# Redesigning a nanobody against a response regulator receiver protein

The target, a response regulator receiver protein from Bacillota: MTDDFSVLVVDDNEINLMLMEDILDVMDIKKVKTIDSGIQAVQEIEANPNYDVVVMDICMPTMDGYEASKKLRHIGYKGRIVALTANLLSKEDPKFQEAMMDDILLKPIDLNMIKKVLCYT

The starting binder, a nanobody of 118 residues: QVQLVESGGGLVQPGGSLRLSCVDSRSISGIYIMNWYRQAPGKERELVAALLFLGSTYYADSVKGRFTISRDNAKNTVYLQMRDLKPEDTAVYYCNLEIIRPGAENPWGQGTQVTVSS

A model of the two together, with the target as the first chain:
Amino acid sequence: MTDDFSVLVVDDNEINLMLMEDILDVMDIKKVKTIDSGIQAVQEIEANPNYDVVVMDICMPTMDGYEASKKLRHIGYKGRIVALTANLLSKEDPKFQEAMMDDILLKPIDLNMIKKVLCYT
Amino acid sequence: QVQLVESGGGLVQPGGSLRLSCVDSRSISGIYIMNWYRQAPGKERELVAALLFLGSTYYADSVKGRFTISRDNAKNTVYLQMRDLKPEDTAVYYCNLEIIRPGAENPWGQGTQVTVSS
Repeated sequence: MTDDFSVLVVDDNEINLMLMEDILDVMDIKKVKTIDSGIQAVQEIEANPNYDVVVMDICMPTMDGYEASKKLRHIGYKGRIVALTANLLSKEDPKFQEAMMDDILLKPIDLNMIKKVLCYT
Repeated sequence: QVQLVESGGGLVQPGGSLRLSCVDSRSISGIYIMNWYRQAPGKERELVAALLFLGSTYYADSVKGRFTISRDNAKNTVYLQMRDLKPEDTAVYYCNLEIIRPGAENPWGQGTQVTVSS
């Protein structure tokens, strides 16, 4: 089951990408790709749309996670988009809803919460 | 309480080497990042190196190839081996344990001064 589950992680911070790769490895999720900008994430999804989940950091320079998520939906990405943020955010937030995101992971990551959000929908 | 103690700083000539140590008073388990930061006078604190809980390492571009972070689990000690030191490496160096868990305390050490001058 988890051998086929694929995750794209988008964050402009190299440490955050490395950390998320390690966390997903502990969860036995084998198909993980990391991308360091919203622009690159759009390009990746255009070339390979078959990710089950995109984990999208909100605070990124140039193109933030809300803008990137809107573009992913515009090009037809149908999978889940999970916002990753250190700030308190509710699903009622207009920016979150306009970006057509599906769920929220708050930093610092709780392994029980990430398992619920990423793998058991 | 959790205490981080840095040591190994000092005065060194350009091209020299130092090894900084950071001792945590407790055993560390779970998901964590051991960080070394530095702060030069009049500048913001900057991340220099990190050691992630599965052993992956990160280095700032300014120190890559010259600094090495490592850990001795038996001694609860993280090291920053600094080689080919330059005047721009002069700063107070801080270790920081970042535990990736809600509500965790992420302590800082008091810092150790590194001065590189001829």

Residues are numbered sequentially along each chain, without an antibody numbering scheme. The site on the target is mostly helical. It combines the nonpolar I15, M18, L19, I23, V26 and L111 with the acidic E14, E21, D22 and D25, and takes in a loop of P108, I109 and D110.

At the start, the binder's CDR1 sets I31 against the target's I23 and I33 against L19. CDR2 supplies L52, F53, L54 and Y58, which cover the helical face from the target's E14 to V26. In CDR3, I100 meets the target's L19 and I109, and P102 meets D110. Framework residue L47 rests on the target's I15.

Every structure here, and every verdict on whether a change helps, hurts or preserves binding, comes from computation rather than measurement. Each design is made from the best so far, called the working design, and compared with it.

## L to E at position 54, R to N at position 101

Following L to E at position 54 and R to N at position 101, the target is predicted to be bound far more weakly. The binder's L54 in CDR2 had rested against the target's D22, while R101 in CDR3 only grazed P108 and I109. The variant has no reliable placement on the target. A glutamate beside an aspartate could be repelled, but the two changes cannot be judged separately, and both are dropped.

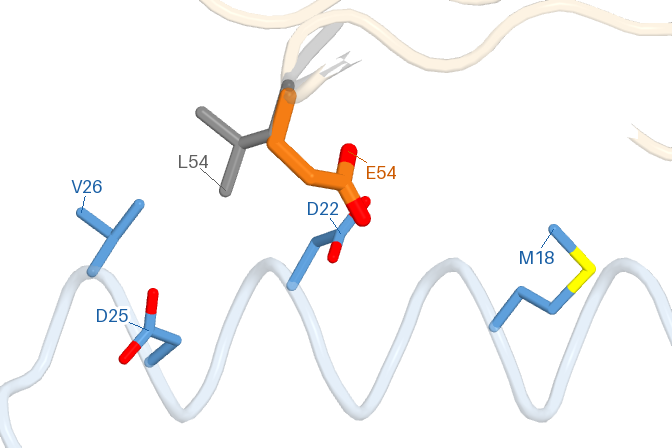
L to E at position 54, overlaid on the earlier pose, with the old side chain gray, the new one orange and the target's M18, D22, D25 and V26 blue. Each close-up shows one of several predicted models, with close polar atoms joined by dashes; the description keeps to bonds found in a majority of the models.

## R to Y at position 101

Binding-wise, R to Y at position 101 is predicted to be a setback. Arginine brushed the target's P108 and I109, and tyrosine brushes only I109. Such faint contacts explain little, though losing a positive charge near an acidic site may matter. The arginine stays.

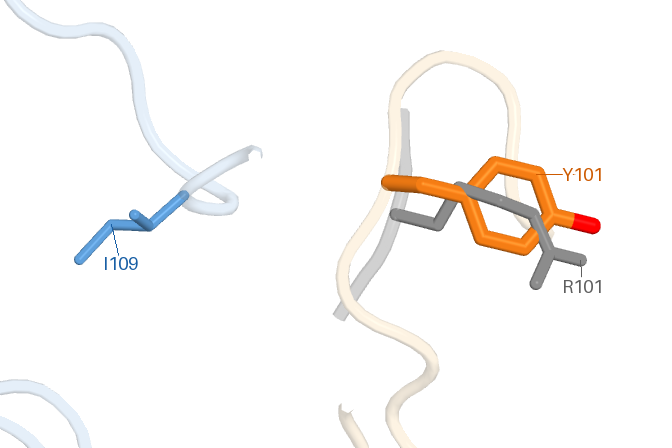
R to Y at position 101, with the target's I109.

## I to W at position 33

Placed in the working design, I to W at position 33 seems highly unfavorable to predicted binding. Isoleucine made a compact nonpolar contact with the target's L19, whereas the tryptophan variant yields no trustworthy complex. The double ring may be too large for this spot, and it is not kept.

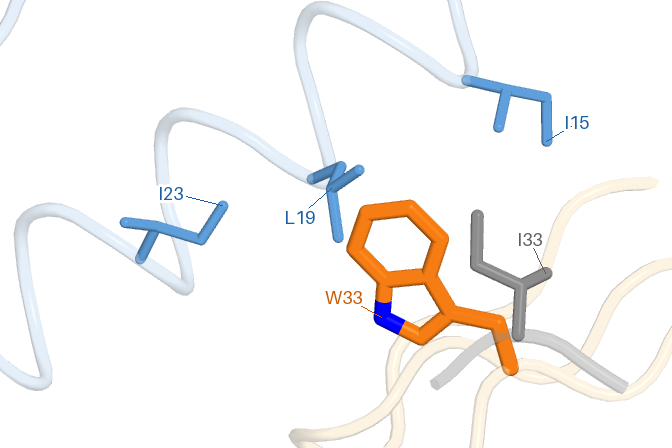
I to W at position 33, overlaid on the earlier pose, with the target's I15, L19 and I23.

## I to Y at position 33

The variant with I to Y at position 33 loses much of its predicted affinity. With tyrosine replacing the isoleucine that touched the target's L19, the binding pose is again uncertain. The two aromatic results suggest limited room beside L19, so the binder keeps I33.

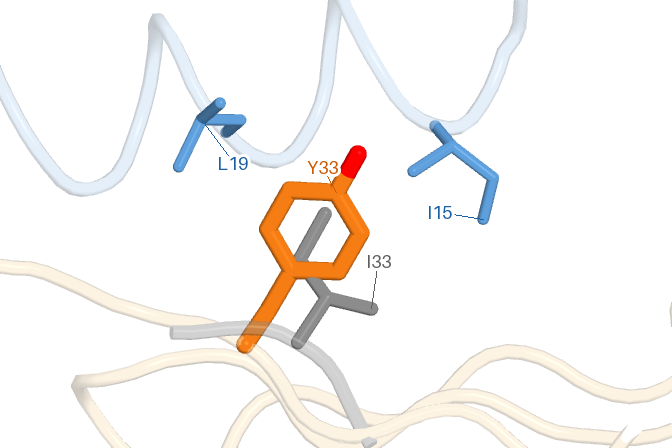
I to Y at position 33, with the target's I15 and L19.

## F to Y at position 53

For F to Y at position 53, computed affinity is severely compromised. The binder's F53 in CDR2 spans the target's L19, D22 and V26, and the tyrosine version cannot be placed with confidence. The only addition is a hydroxyl, which may be hard to fit, or costly to strip of water, against a largely nonpolar patch. Phenylalanine remains.

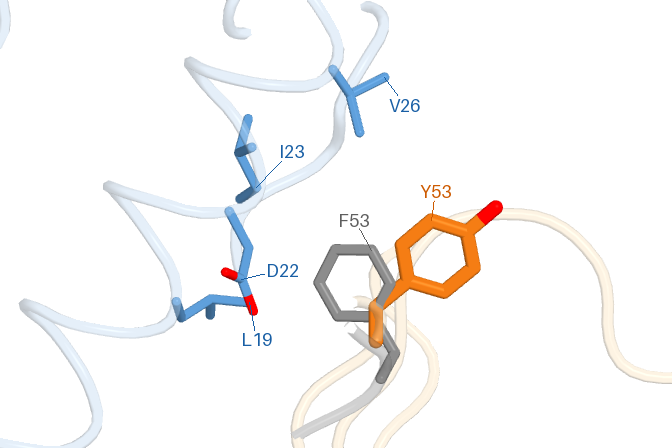
F to Y at position 53, with the target's L19, D22, I23 and V26.

## I to T at position 31

Predicted binding strength with I to T at position 31 seems lower than for the working design. Isoleucine lay against the target's I23, and the threonine variant has no dependable pose. Threonine puts a hydroxyl where the target offers hydrocarbon, which is a plausible cost. The change is dropped.

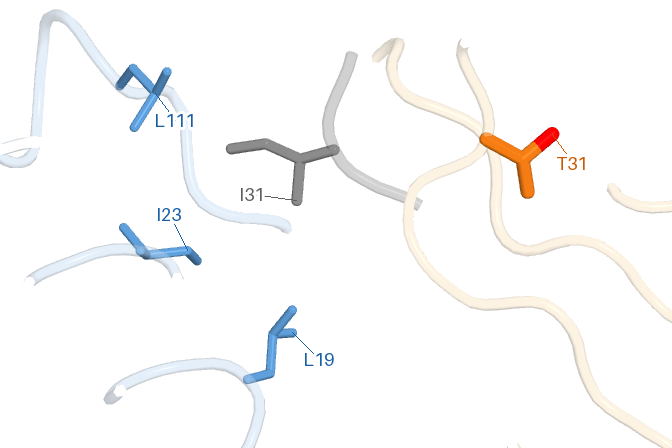
I to T at position 31, overlaid on the earlier pose, with the target's L19, I23 and L111.

## T to M at position 57

After T to M at position 57, the target is expected to be bound about as well as before. Old and new side chains in this CDR2 position both just skim the target's M18. Extra nonpolar length apparently finds little to grip, and the working design keeps its threonine.

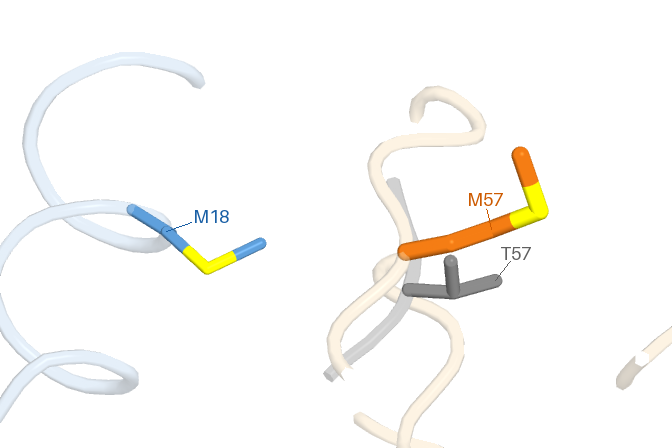
T to M at position 57, with the target's M18.

## I to L at position 31, Y to M at position 58

In predicted binding, the variant with I to L at position 31 and Y to M at position 58 is badly impaired. The binder's I31 had touched the target's I23, and Y58 had covered E14, I15 and M18. No convincing complex emerges with the new pair. Trading a broad ring for a flexible chain could be costly, but the leucine may contribute too. Neither is kept.

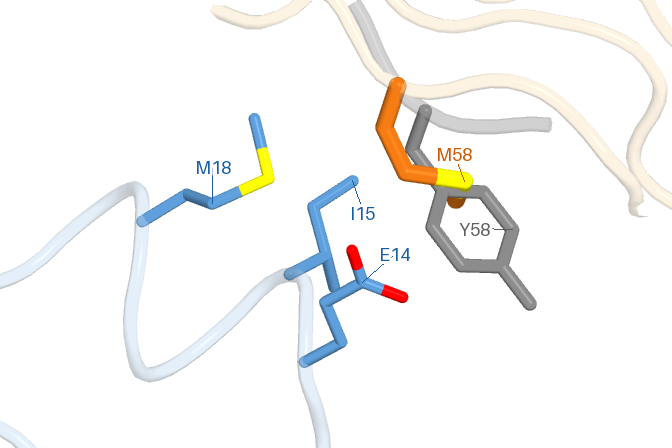
Y to M at position 58, with the target's E14, I15 and M18.

## I to Y at position 31, F to T at position 53

Together, I to Y at position 31 and F to T at position 53 seem very unfavorable to modelled binding. The original residues covered the target's I23 and its neighbors L19, D22 and V26, and the new pose is unresolved. One change adds bulk, the other removes a ring, and both bring hydroxyls to a greasy surface. Either could be responsible, and both are discarded.

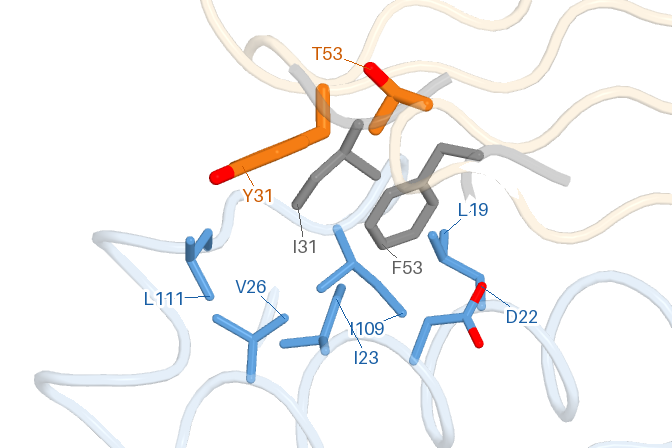
I to Y at position 31 and F to T at position 53, with the target's L19, D22, I23, V26, I109 and L111.

## R to P at position 101

With R to P at position 101, the binder loses predicted affinity. Arginine's light touch on the target's P108 and I109 gives way to an uncertain pose. Proline removes the positive charge, as tyrosine did, and also restricts the backbone between the binder's contact residues I100 and P102. Arginine is retained.

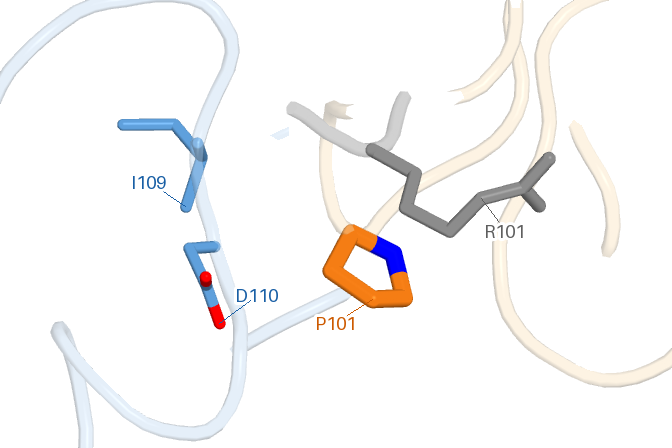
R to P at position 101, with the target's I109 and D110.

## Y to K at position 58

Expected affinity for Y to K at position 58 falls sharply. Tyrosine lay across the target's E14, I15 and M18, while the lysine variant finds no credible pose. Lysine could in principle pair with E14, but that seems a poor substitute for a flat ring over I15 and M18. It is not adopted.

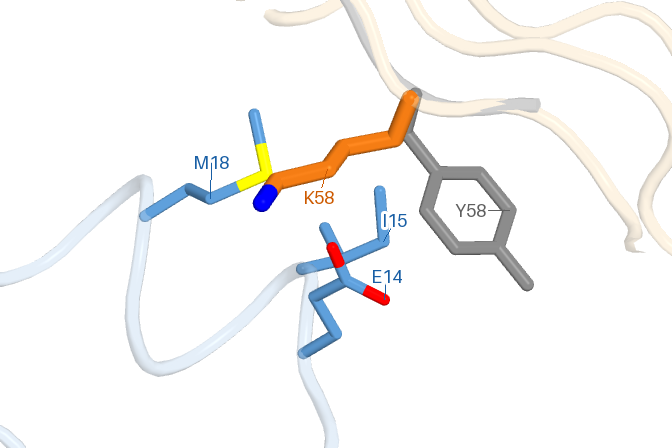
Y to K at position 58, overlaid on the earlier pose, with the target's E14, I15 and M18.

## Y to W at position 58

Computed binding strength with Y to W at position 58 seems higher than for the working design. Tryptophan covers the target's E14, I15 and M18 as tyrosine did, and adds a hydrogen bond to E14. A broad ring that also carries an NH donor appears well suited to this mix of nonpolar and acidic residues.

Elsewhere, the binder's L54 gains contact with the target's V26, and P102 with P108. W58 joins the working design.

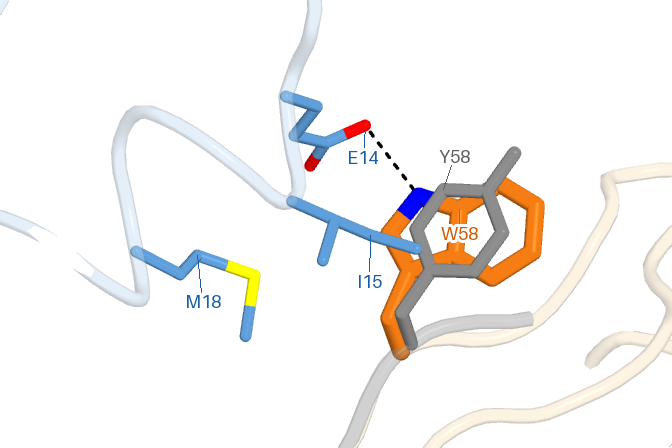
Y to W at position 58, with the target's E14, I15 and M18.

## S to R at position 56, T to S at position 57

Following S to R at position 56 and T to S at position 57, the target is predicted to be bound more tightly. The binder's S56 in CDR2 scarcely reached the target's M18 and D22. Arginine lies along M18, hydrogen bonds to its backbone and forms salt bridges with E21 and D22. At position 57, serine skims M18 just as threonine did.

The contacts point to the arginine, whose long stem and charged tip match this surface, although it is never tried alone. Both changes are carried forward.

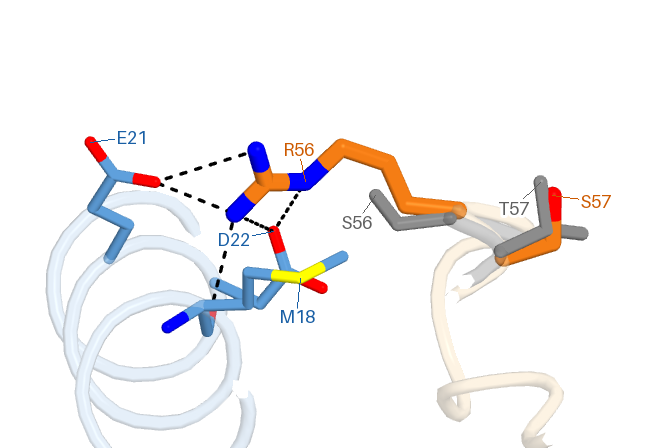
S to R at position 56 and T to S at position 57, with the target's M18, E21 and D22.

## F to V at position 53

As for binding, the variant with F to V at position 53 is predicted to be greatly weakened. In the current working design, F53 touches the target's I23 as well as L19, D22 and V26. With valine, no pose is well supported. Being nonpolar is apparently not enough, since such a short side chain can hardly span the patch. F53 stays.

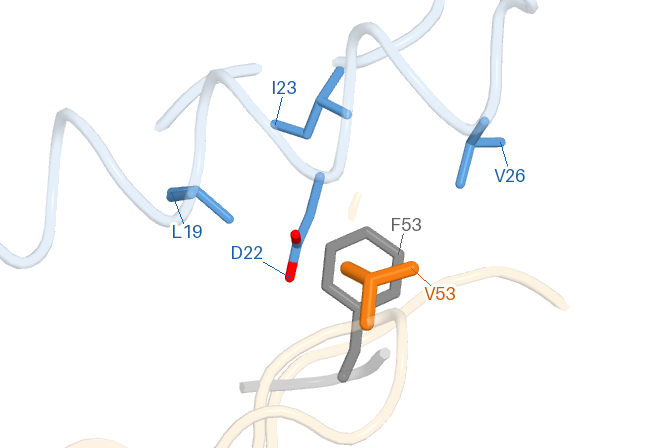
F to V at position 53, with the target's L19, D22, I23 and V26.

## R to K at position 101

It seems that R to K at position 101 makes little difference to predicted binding. Lysine grazes the target's P108, where arginine grazed both P108 and I109. Of the single changes here, only this one keeps the charge and only this one holds level. That hints at a general attraction to the acidic target, though no salt bridge appears. The working design keeps arginine.

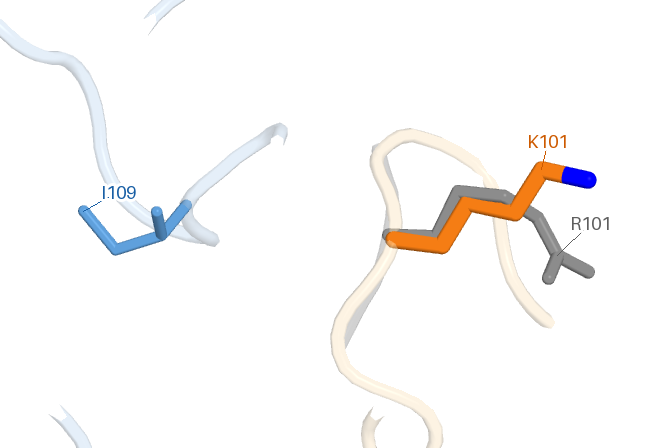
R to K at position 101, with the target's I109.

## I to P at position 31

The binder with I to P at position 31 gains predicted affinity. Isoleucine by now touches the target's I23 and L111, and proline touches the same pair, so the contacts do not explain the gain. Unlike threonine, proline offers a nonpolar side chain, and its ring may steady CDR1 in a useful shape. P31 enters the working design.

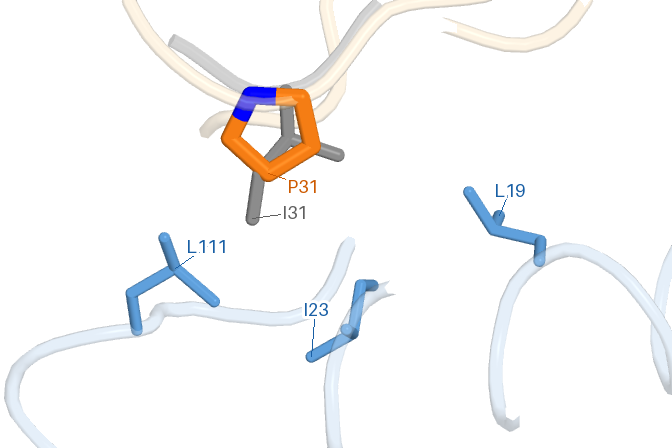
I to P at position 31, with the target's L19, I23 and L111.

## L to I at position 52, F to Y at position 53

For L to I at position 52 with F to Y at position 53, modelled affinity is reduced. In CDR2, leucine met the target's M18 and L19, but isoleucine meets only M18. Tyrosine merely brushes D22 and V26, giving up phenylalanine's hold on L19 and I23.

The binder's W58 also loses the target's M18, while the backbone of L54 gains a hydrogen bond to D22. That bond apparently cannot offset the thinner nonpolar packing. The share due to each change is unclear, and neither is kept.

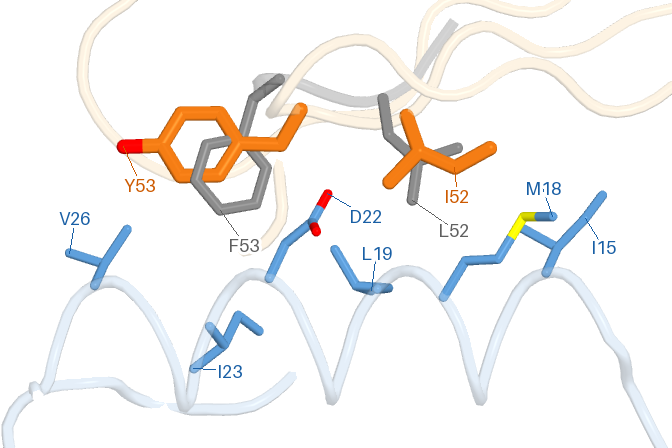
L to I at position 52 and F to Y at position 53, with the target's I15, M18, L19, D22, I23 and V26.

## F to Q at position 53

Predicted binding strength with F to Q at position 53 seems far below that of the working design. The ring that covered the target's L19, D22, I23 and V26 becomes a flexible amide, and the binder has no clear placement. Glutamine has length, but it probably lacks the broad nonpolar face this patch favors. It is dropped.

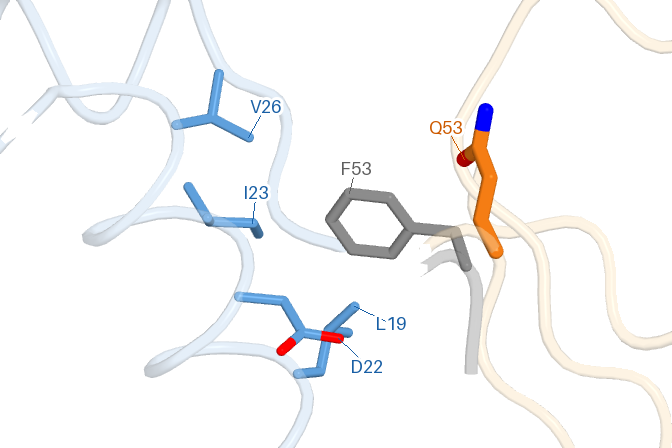
F to Q at position 53, with the target's L19, D22, I23 and V26.

## F to Y at position 53, in the updated binder

With F to Y at position 53 alone, now in a binder carrying P31, R56, S57 and W58, the target is expected to be bound less well. Tyrosine keeps the contact with the target's L19 but loses D22, I23 and V26. The binder's I33 also comes away from L19, and L54 from V26. The hydroxyl seems to unsettle neighboring contacts even with L52 intact, so phenylalanine stays.

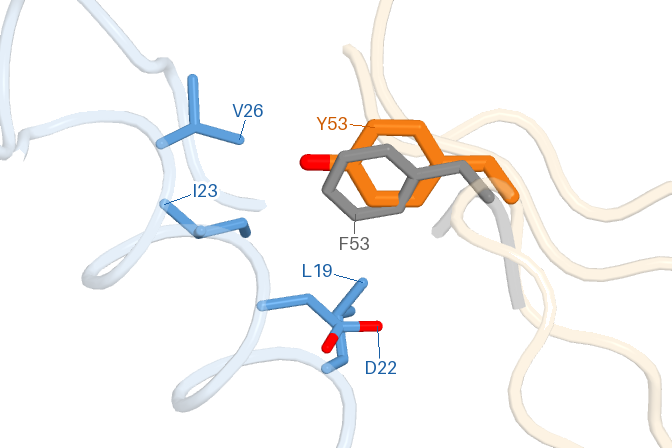
F to Y at position 53 in the updated binder, with the target's L19, D22, I23 and V26.

## The final design

The best design overall carries I to P at position 31, S to R at position 56, T to S at position 57 and Y to W at position 58. It is predicted to bind far better than the starting nanobody, and its interface is modelled with confidence.

Its sequence: QVQLVESGGGLVQPGGSLRLSCVDSRSISGPYIMNWYRQAPGKERELVAALLFLGRSWYADSVKGRFTISRDNAKNTVYLQMRDLKPEDTAVYYCNLEIIRPGAENPWGQGTQVTVSS

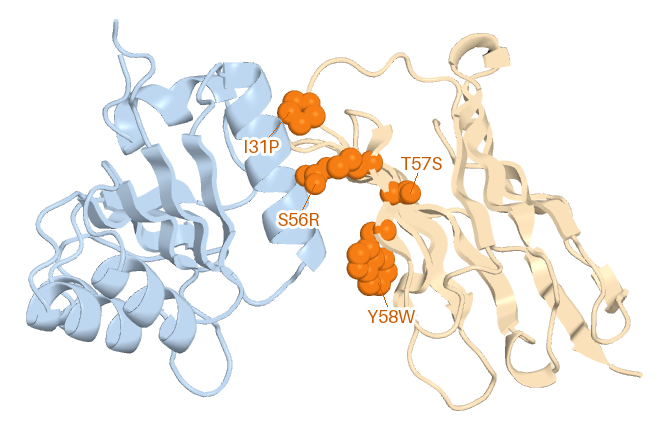
The whole final complex, with the target pale blue, the binder pale orange and the side chains that differ from the start as orange spheres.

## What this target wants from a binder

The predictions favor a closely fitted nonpolar center, built mainly from CDR2. The binder's I33, L52, F53 and I100 gather around the target's L19, while L54 covers D22 and V26. Position 53 prefers phenylalanine to every alternative tried, and position 33 prefers compact isoleucine to large rings. At position 31, proline is the favored partner for the target's I23 and L111.

Beside that center, the predictions favor side chains that combine packing with a hydrogen bond donor or positive charge. Tryptophan at binder position 58 covers the target's I15 and M18 while bonding to E14. Arginine at position 56, introduced with serine at 57, reaches the target's E21 and D22. Position 57 itself appears tolerant. In CDR3, P102 rests on the target's D110, and position 101 does best with arginine or lysine despite making little contact.

The computed results argue against tyrosine or tryptophan at binder position 33, smaller or more polar residues at 53, threonine at 31, lysine at 58, and tyrosine or proline at 101. An acid at position 54, next to the target's D22, is also suspect, though it is tried only alongside another change.